Student: The target is a DUF1484 family protein from Chromobacterium.

Target sequence: MRQQDATLHPIDPLLRQLDEYCEHFDHSLHLLSLEFNQVSTALSALAAMLEQSKLDTLECEQVYCLLEPFAHRLRQTTMQMQELA

Starting minibinder: SKSREEKKLEAALKFIEKMVKNGVSPEQVLKFSSAHFSALKGEGPEEFIEEIEKEGLDPNNPEDLKKFFEKLAKELA

Predicted complex (target, then binder):
């Protein structure tokens, strides 16, 4: 009855490597999810403030300055996600 | 002329001024301010709170959030 002990030893390092890749991938997905949620929360807050304020106009340069940091963060997060694929 | 970061801080300041004047909830002002600072500086929300408190300001007070962004914009001028 050698088969269970002898057969499993050569596979154990490969299974450990696979498990480490899966843990890394899961961690990376979690961090990306947090980043997307932060941007989503920011845009939701902006939309809510605009609705509550009842403003009728904003200048184009101000809209750009308010949105560009969020757009930049989203581009970086999208690039990180593409690197996982 | 003003730097790109200074322009974004001034835009945030002007927007917060309008929101406070129009009675926008303090919760939404804080959420926006924290998110804008984090996106602009590459820092997390804990860093934002720590920096505000270091200046003796209350992050739950929209007027103090306005003052914080005003100070940041002046430092870049």

Every structure and binding effect here is a computer prediction, not a measurement.

What happens when the binder's phenylalanine 15 goes to leucine?

Tutor: It is predicted to bind worse. In helix 1, Phe15 rests against the target's Leu46, Met49, Leu50 and Leu66. Leucine may fill this hydrophobic patch less well, but the mutant has no reliable bound structure to inspect. The starting design remains the parent sequence, on which the next step builds.

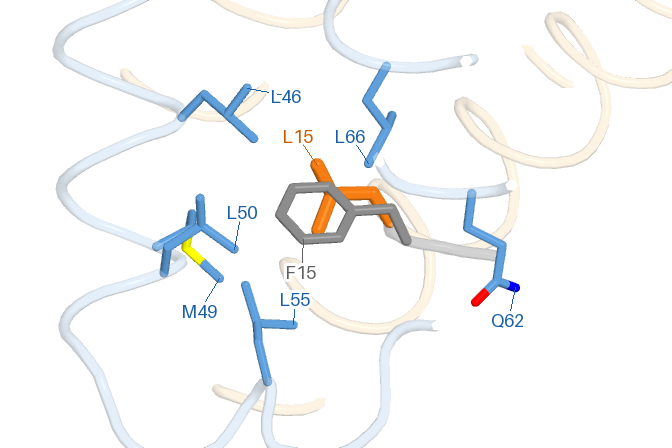
Phenylalanine 15 (gray) to leucine (orange), with target residues in blue, including Leu46, Met49, Leu50 and Leu66. Each close-up shows one of several predicted models, with close polar atoms joined by dashes; a bond that most other predictions lack is treated as absent in the text.

Student: What about histidine 36 to phenylalanine, in helix 2?

Tutor: That mutation is predicted to be beneficial. His36 touches the target's Pro69 and Phe70; phenylalanine keeps both and adds Leu66. A nonpolar ring probably suits these greasy neighbors better than a polar imidazole. Phe36 joins the parent sequence.

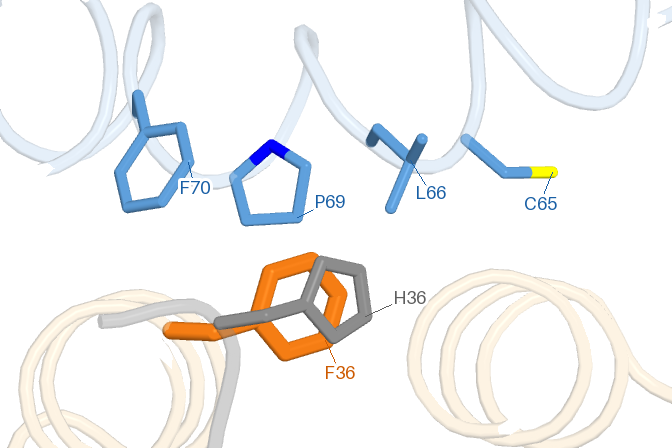
Histidine 36 to phenylalanine, beside target Cys65, Leu66, Pro69 and Phe70.

Student: And phenylalanine 15 to leucine with phenylalanine 36 to tryptophan?

Tutor: The pair is predicted to bind more weakly. Leu15 keeps the target's Leu46 and Leu66 but loses Met49 and Leu55. Trp36 still meets target Pro69 and Phe70, but trades packing against Leu66 for a hydrogen bond to its backbone. Reduced hydrophobic contact at either site could be responsible. Neither mutation is kept.

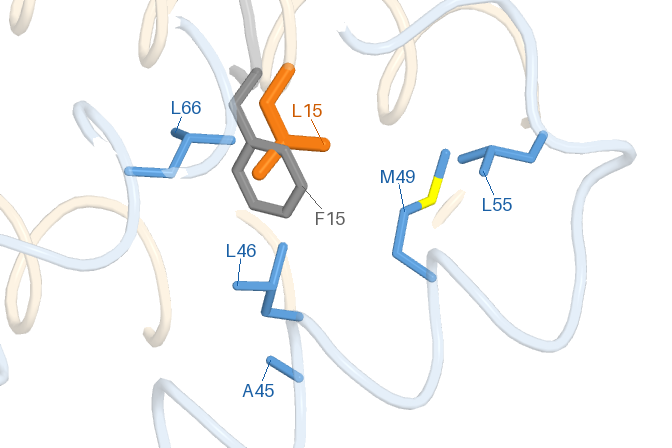
Phenylalanine 15 to leucine, near target Leu46, Met49, Leu55 and Leu66.

Student: How does lysine 8 to tyrosine fare with phenylalanine 15 to methionine?

Tutor: It scores far below the parent sequence and is dropped. In helix 1, Tyr8 reaches the target's Pro69 but cannot make lysine's salt bridge to Glu68. Met15 loses target Met49 and Leu55. The missing charge pair is a plausible cost, though this step cannot separate the mutations.

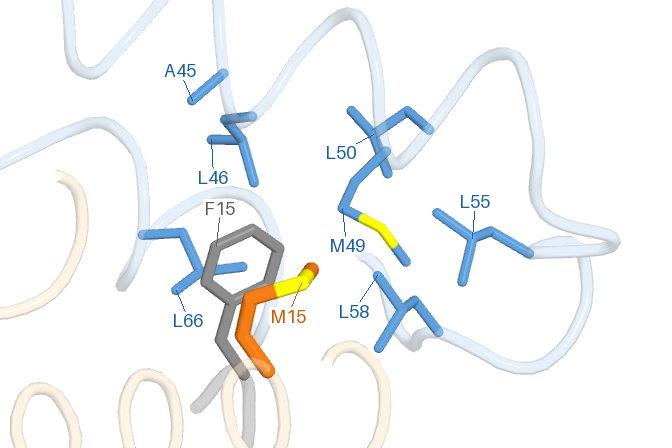
Phenylalanine 15 to methionine, among target Leu46, Met49, Leu55 and Leu66.

Student: What does phenylalanine 15 to isoleucine do?

Tutor: It is predicted to be neutral, so Phe15 stays. Isoleucine retains the target's Leu46, Leu55 and Leu66 while losing Met49, and binder Lys14 gains contacts with target Thr57 and Leu58. Apparently position 15 can manage without an aromatic ring or that methionine contact.

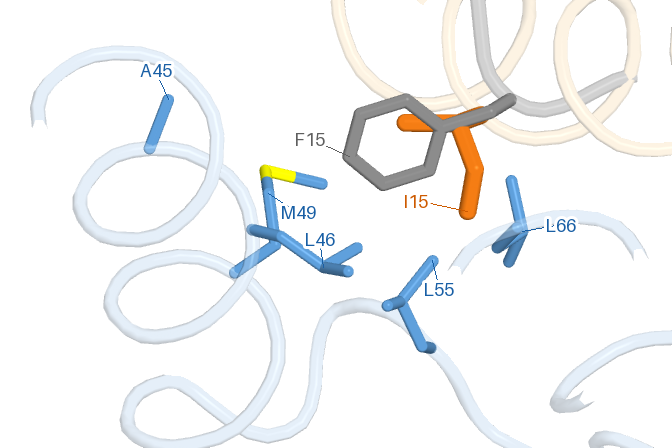
Phenylalanine 15 to isoleucine, with target Leu46, Met49, Leu55 and Leu66.

Student: And phenylalanine 15 to methionine with lysine 31 to asparagine?

Tutor: Together they are predicted to bind more tightly, and both are carried forward. Lys31, in helix 2, has no stable partner, whereas the shorter, uncharged asparagine settles against the target's Thr41. Flexible Met15 keeps target Leu46, Met49 and Leu66, and binder Ser34 gains a hydrogen bond to target Gln38. The new contacts may help, but neither mutation can take the credit alone.

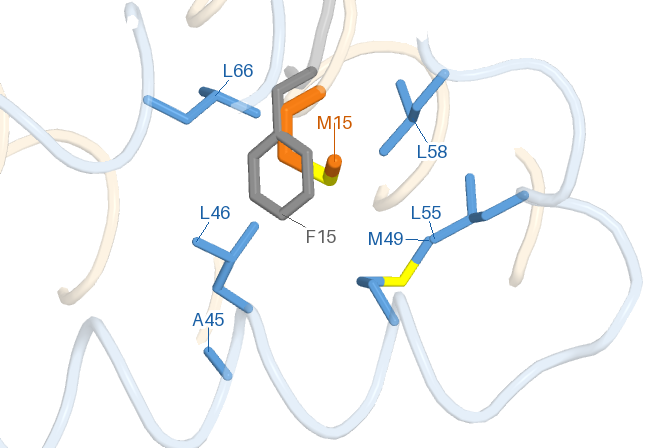
Phenylalanine 15 to methionine, facing target Leu46, Met49, Leu58 and Leu66.

Student: What about alanine 35 to glycine?

Tutor: This is predicted to bind better and becomes the parent sequence. Ala35, in helix 2, sits against the target's Gln38 and Phe70, which glycine only grazes. Elsewhere, binder Gln28 gains target Ala45 and binder Pro45 gains target Leu34 and Glu35, while some contacts disappear, including Met15's with target Met49. Removing the methyl group may let the binder seat differently, outweighing glycine's usual cost in a helix.

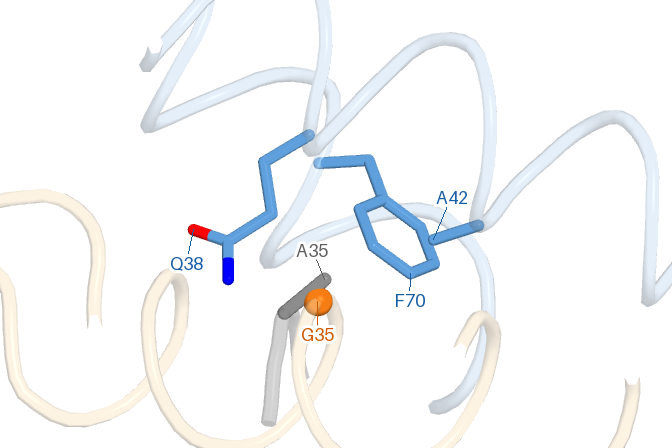
Alanine 35 to glycine, opposite target Gln38, Ala42 and Phe70.

Student: How about lysine 7 to arginine, in helix 1?

Tutor: It scores about level with the parent sequence. Either positive side chain forms a salt bridge with the target's Glu61, so the chemistry changes little. Lys7 stays.

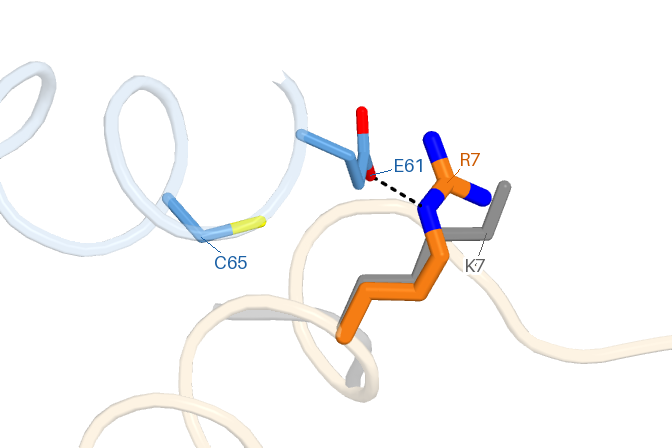
Lysine 7 to arginine, near target Glu61 and Cys65.

Student: Suppose a step combines asparagine 31 to histidine and phenylalanine 32 to leucine?

Tutor: That is predicted to be strongly deleterious, and both are discarded. In the parent sequence, Asn31 touches target Thr41, while Phe32 lies against target Leu46, Leu66 and Phe70. Shrinking that central ring or enlarging its neighbor could spoil the fit, but the mutant cannot be placed reliably, so the cause is uncertain.

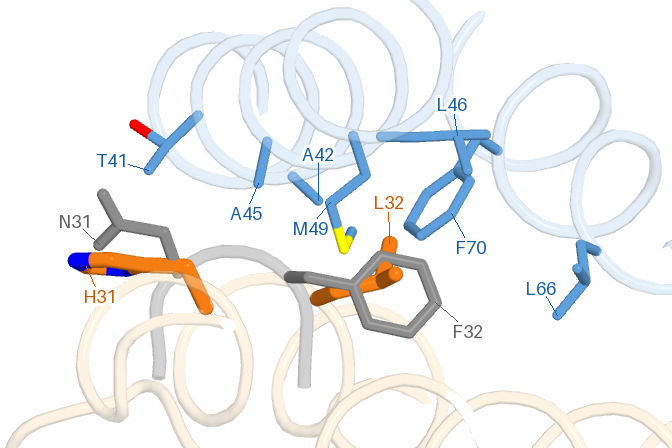
Asparagine 31 to histidine and phenylalanine 32 to leucine, with target Thr41, Leu46, Leu66 and Phe70.

Student: And arginine 4 to lysine?

Tutor: Predicted binding is essentially unchanged. Early in helix 1, Arg4 only brushes the target's Tyr64, and lysine finds no lasting contact, so there seems little to lose. Arg4 remains.

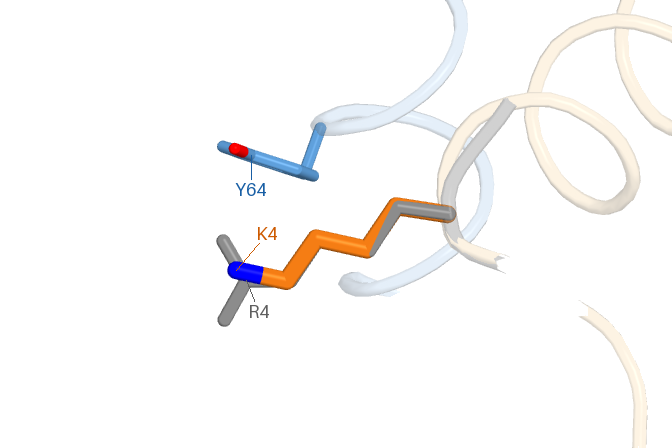
Arginine 4 to lysine, with target Tyr64.

Student: What comes of glutamine 28 to glutamate?

Tutor: The mutation is predicted to be neutral and is not kept. Gln28, in helix 2, leans on the target's Ala45; glutamate just skims Ala45 and Ala48. Such light contact may be why the charge is tolerated.

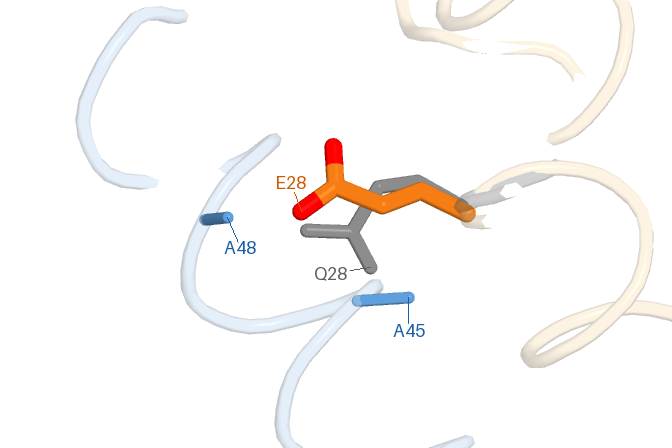
Glutamine 28 to glutamate, near target Ala45 and Ala48.

Student: And phenylalanine 36 to tyrosine?

Tutor: It is predicted to bind about equally well. The ring keeps the target's Leu66, Pro69 and Phe70, and tyrosine adds a hydrogen bond to the backbone of Cys65. That bond may only repay the cost of taking a hydroxyl out of water. Phe36 stays.

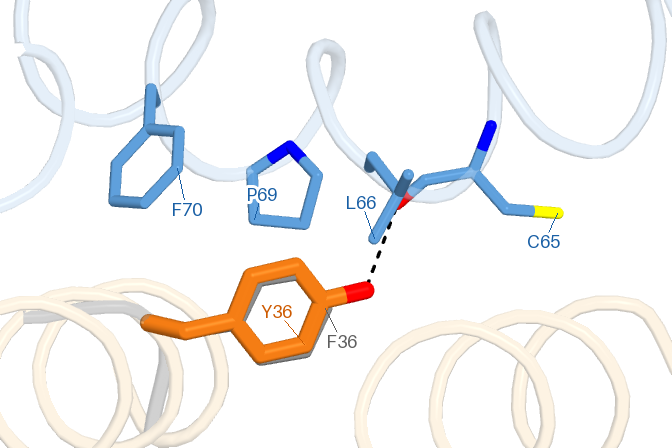
Phenylalanine 36 to tyrosine, beside target Cys65, Leu66, Pro69 and Phe70.

Student: What about lysine 7 to arginine plus proline 45 to glutamate?

Tutor: This step scores on a par with the parent sequence, which is retained. Arg7 preserves the salt bridge to target Glu61. In a binder loop, Glu45 gives up proline's contacts with target Leu34 and Glu35 and hardly reaches Gln38.

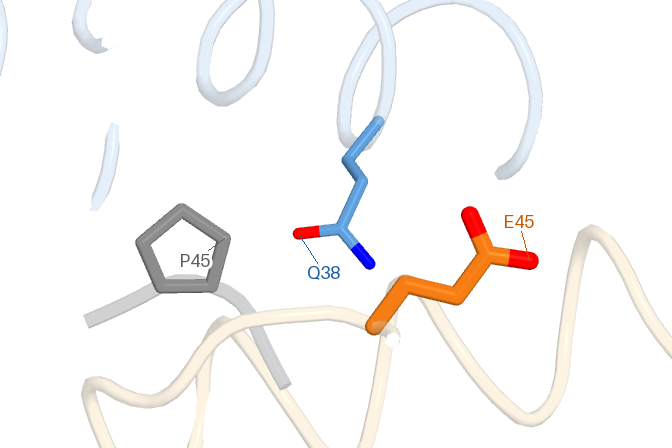
Proline 45 to glutamate near target Gln38, with the old binder overlaid on the new pose.

Student: How does lysine 8 to arginine do?

Tutor: It is predicted to be neutral. Arginine keeps both the contact with the target's Cys65 and the salt bridge to Glu68, suggesting that either positive residue serves. Lys8 remains.

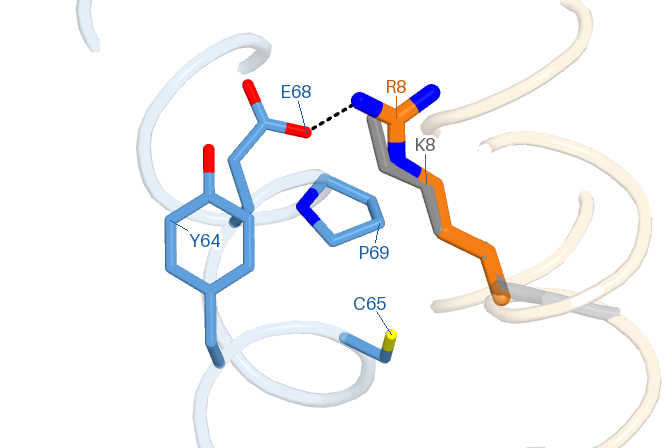
Lysine 8 to arginine, with target Tyr64, Cys65, Glu68 and Pro69.

Student: And proline 45 to glutamate alone?

Tutor: Predicted binding hardly moves, so Pro45 stays. The contacts with target Leu34 and Glu35 vanish again, and a backbone hydrogen bond to target Gln38 shifts from binder Glu46 to Ser34. Proline's packing appears dispensable, so it is unlikely to explain the earlier gain from Gly35 by itself.

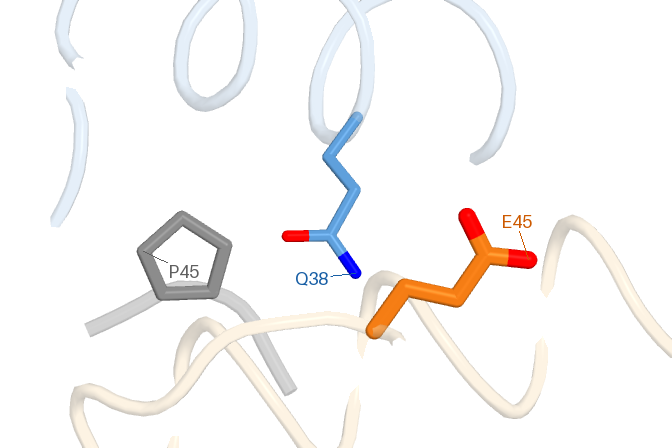
Proline 45 to glutamate beside target Gln38, with the old binder superimposed on the new pose.

Student: What about phenylalanine 36 to histidine with glycine 44 to threonine?

Tutor: The pair is predicted to bind far more weakly and is dropped. His36 hydrogen bonds to the backbone of target Cys65 and Leu66 but loses the packing against Leu66. In the loop, Gly44 grazes target Glu35 and Arg73, while Thr44 grazes Gln38, and binder Glu43 loses its backbone hydrogen bond to target Arg73. Reversing the earlier gain at position 36 probably hurts, and threonine may also restrict the loop.

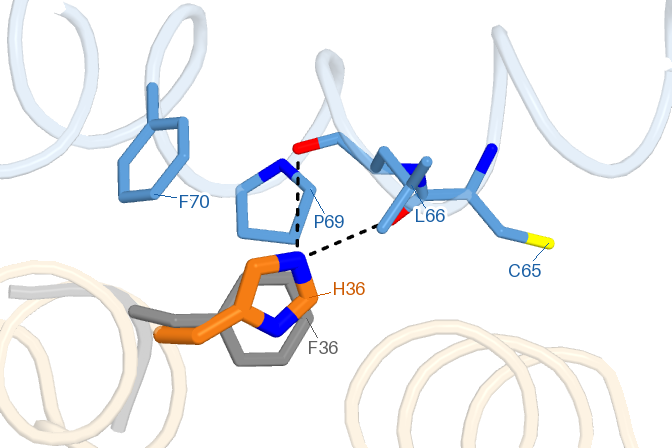
Phenylalanine 36 to histidine, against target Cys65, Leu66, Pro69 and Phe70.

Student: And glutamate 43 to glutamine with proline 45 to asparagine?

Tutor: They score about the same as the parent sequence, and neither is adopted. Gln43 keeps the hydrogen bond to target Arg73, which uses the binder's backbone and so need not depend on side-chain charge. Asn45 loses target Leu34 and Glu35, again without apparent cost.

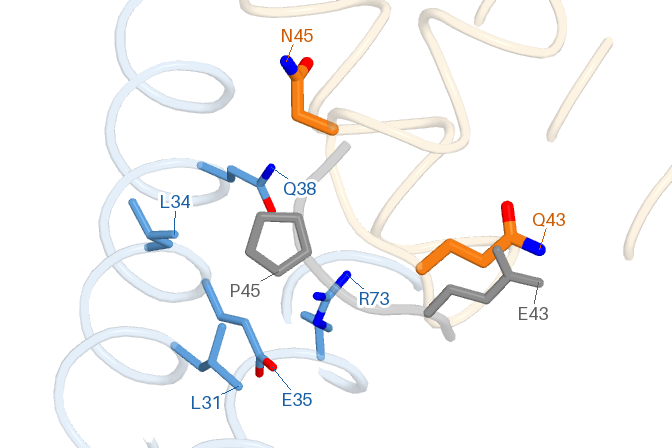
Glutamate 43 to glutamine and proline 45 to asparagine, with target Leu34, Glu35, Gln38 and Arg73.

Student: Which design comes out best overall?

Tutor: The one combining histidine 36 to phenylalanine, phenylalanine 15 to methionine, lysine 31 to asparagine and alanine 35 to glycine. It is predicted to bind far better than the start, with a confidently modelled interface.

Final sequence: SKSREEKKLEAALKMIEKMVKNGVSPEQVLNFSSGFFSALKGEGPEEFIEEIEKEGLDPNNPEDLKKFFEKLAKELA

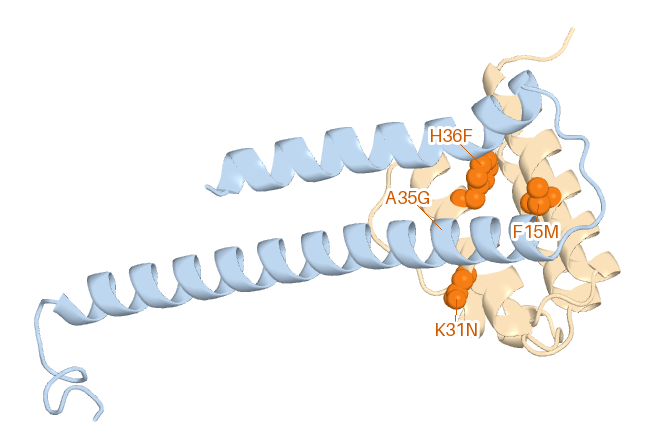
The final complex, with the target pale blue, the binder pale orange and side chains that differ from the start as orange spheres.

Student: So what does this target want from a binder?

Tutor: The predictions favor hydrophobic cover for the target's Leu46, Leu66, Pro69 and Phe70, supplied by binder positions 15, 32 and 36. Position 36 prefers phenylalanine or tyrosine to histidine. Position 15 accepts phenylalanine, isoleucine or, alongside Asn31, methionine, while leucine fares worse for reasons the contacts do not settle. Phe32 is worth keeping, although its only replacement comes with a second mutation. At 35, glycine is favored over alanine.

Around that core, lysine or arginine at binder positions 7 and 8 pairs with target Glu61 and Glu68, while binder positions 4, 28, 43 and 45 tolerate the substitutions tried. The binder combinations to avoid most, given their large predicted losses, are Tyr8 with Met15, His31 with Leu32, and His36 with Thr44.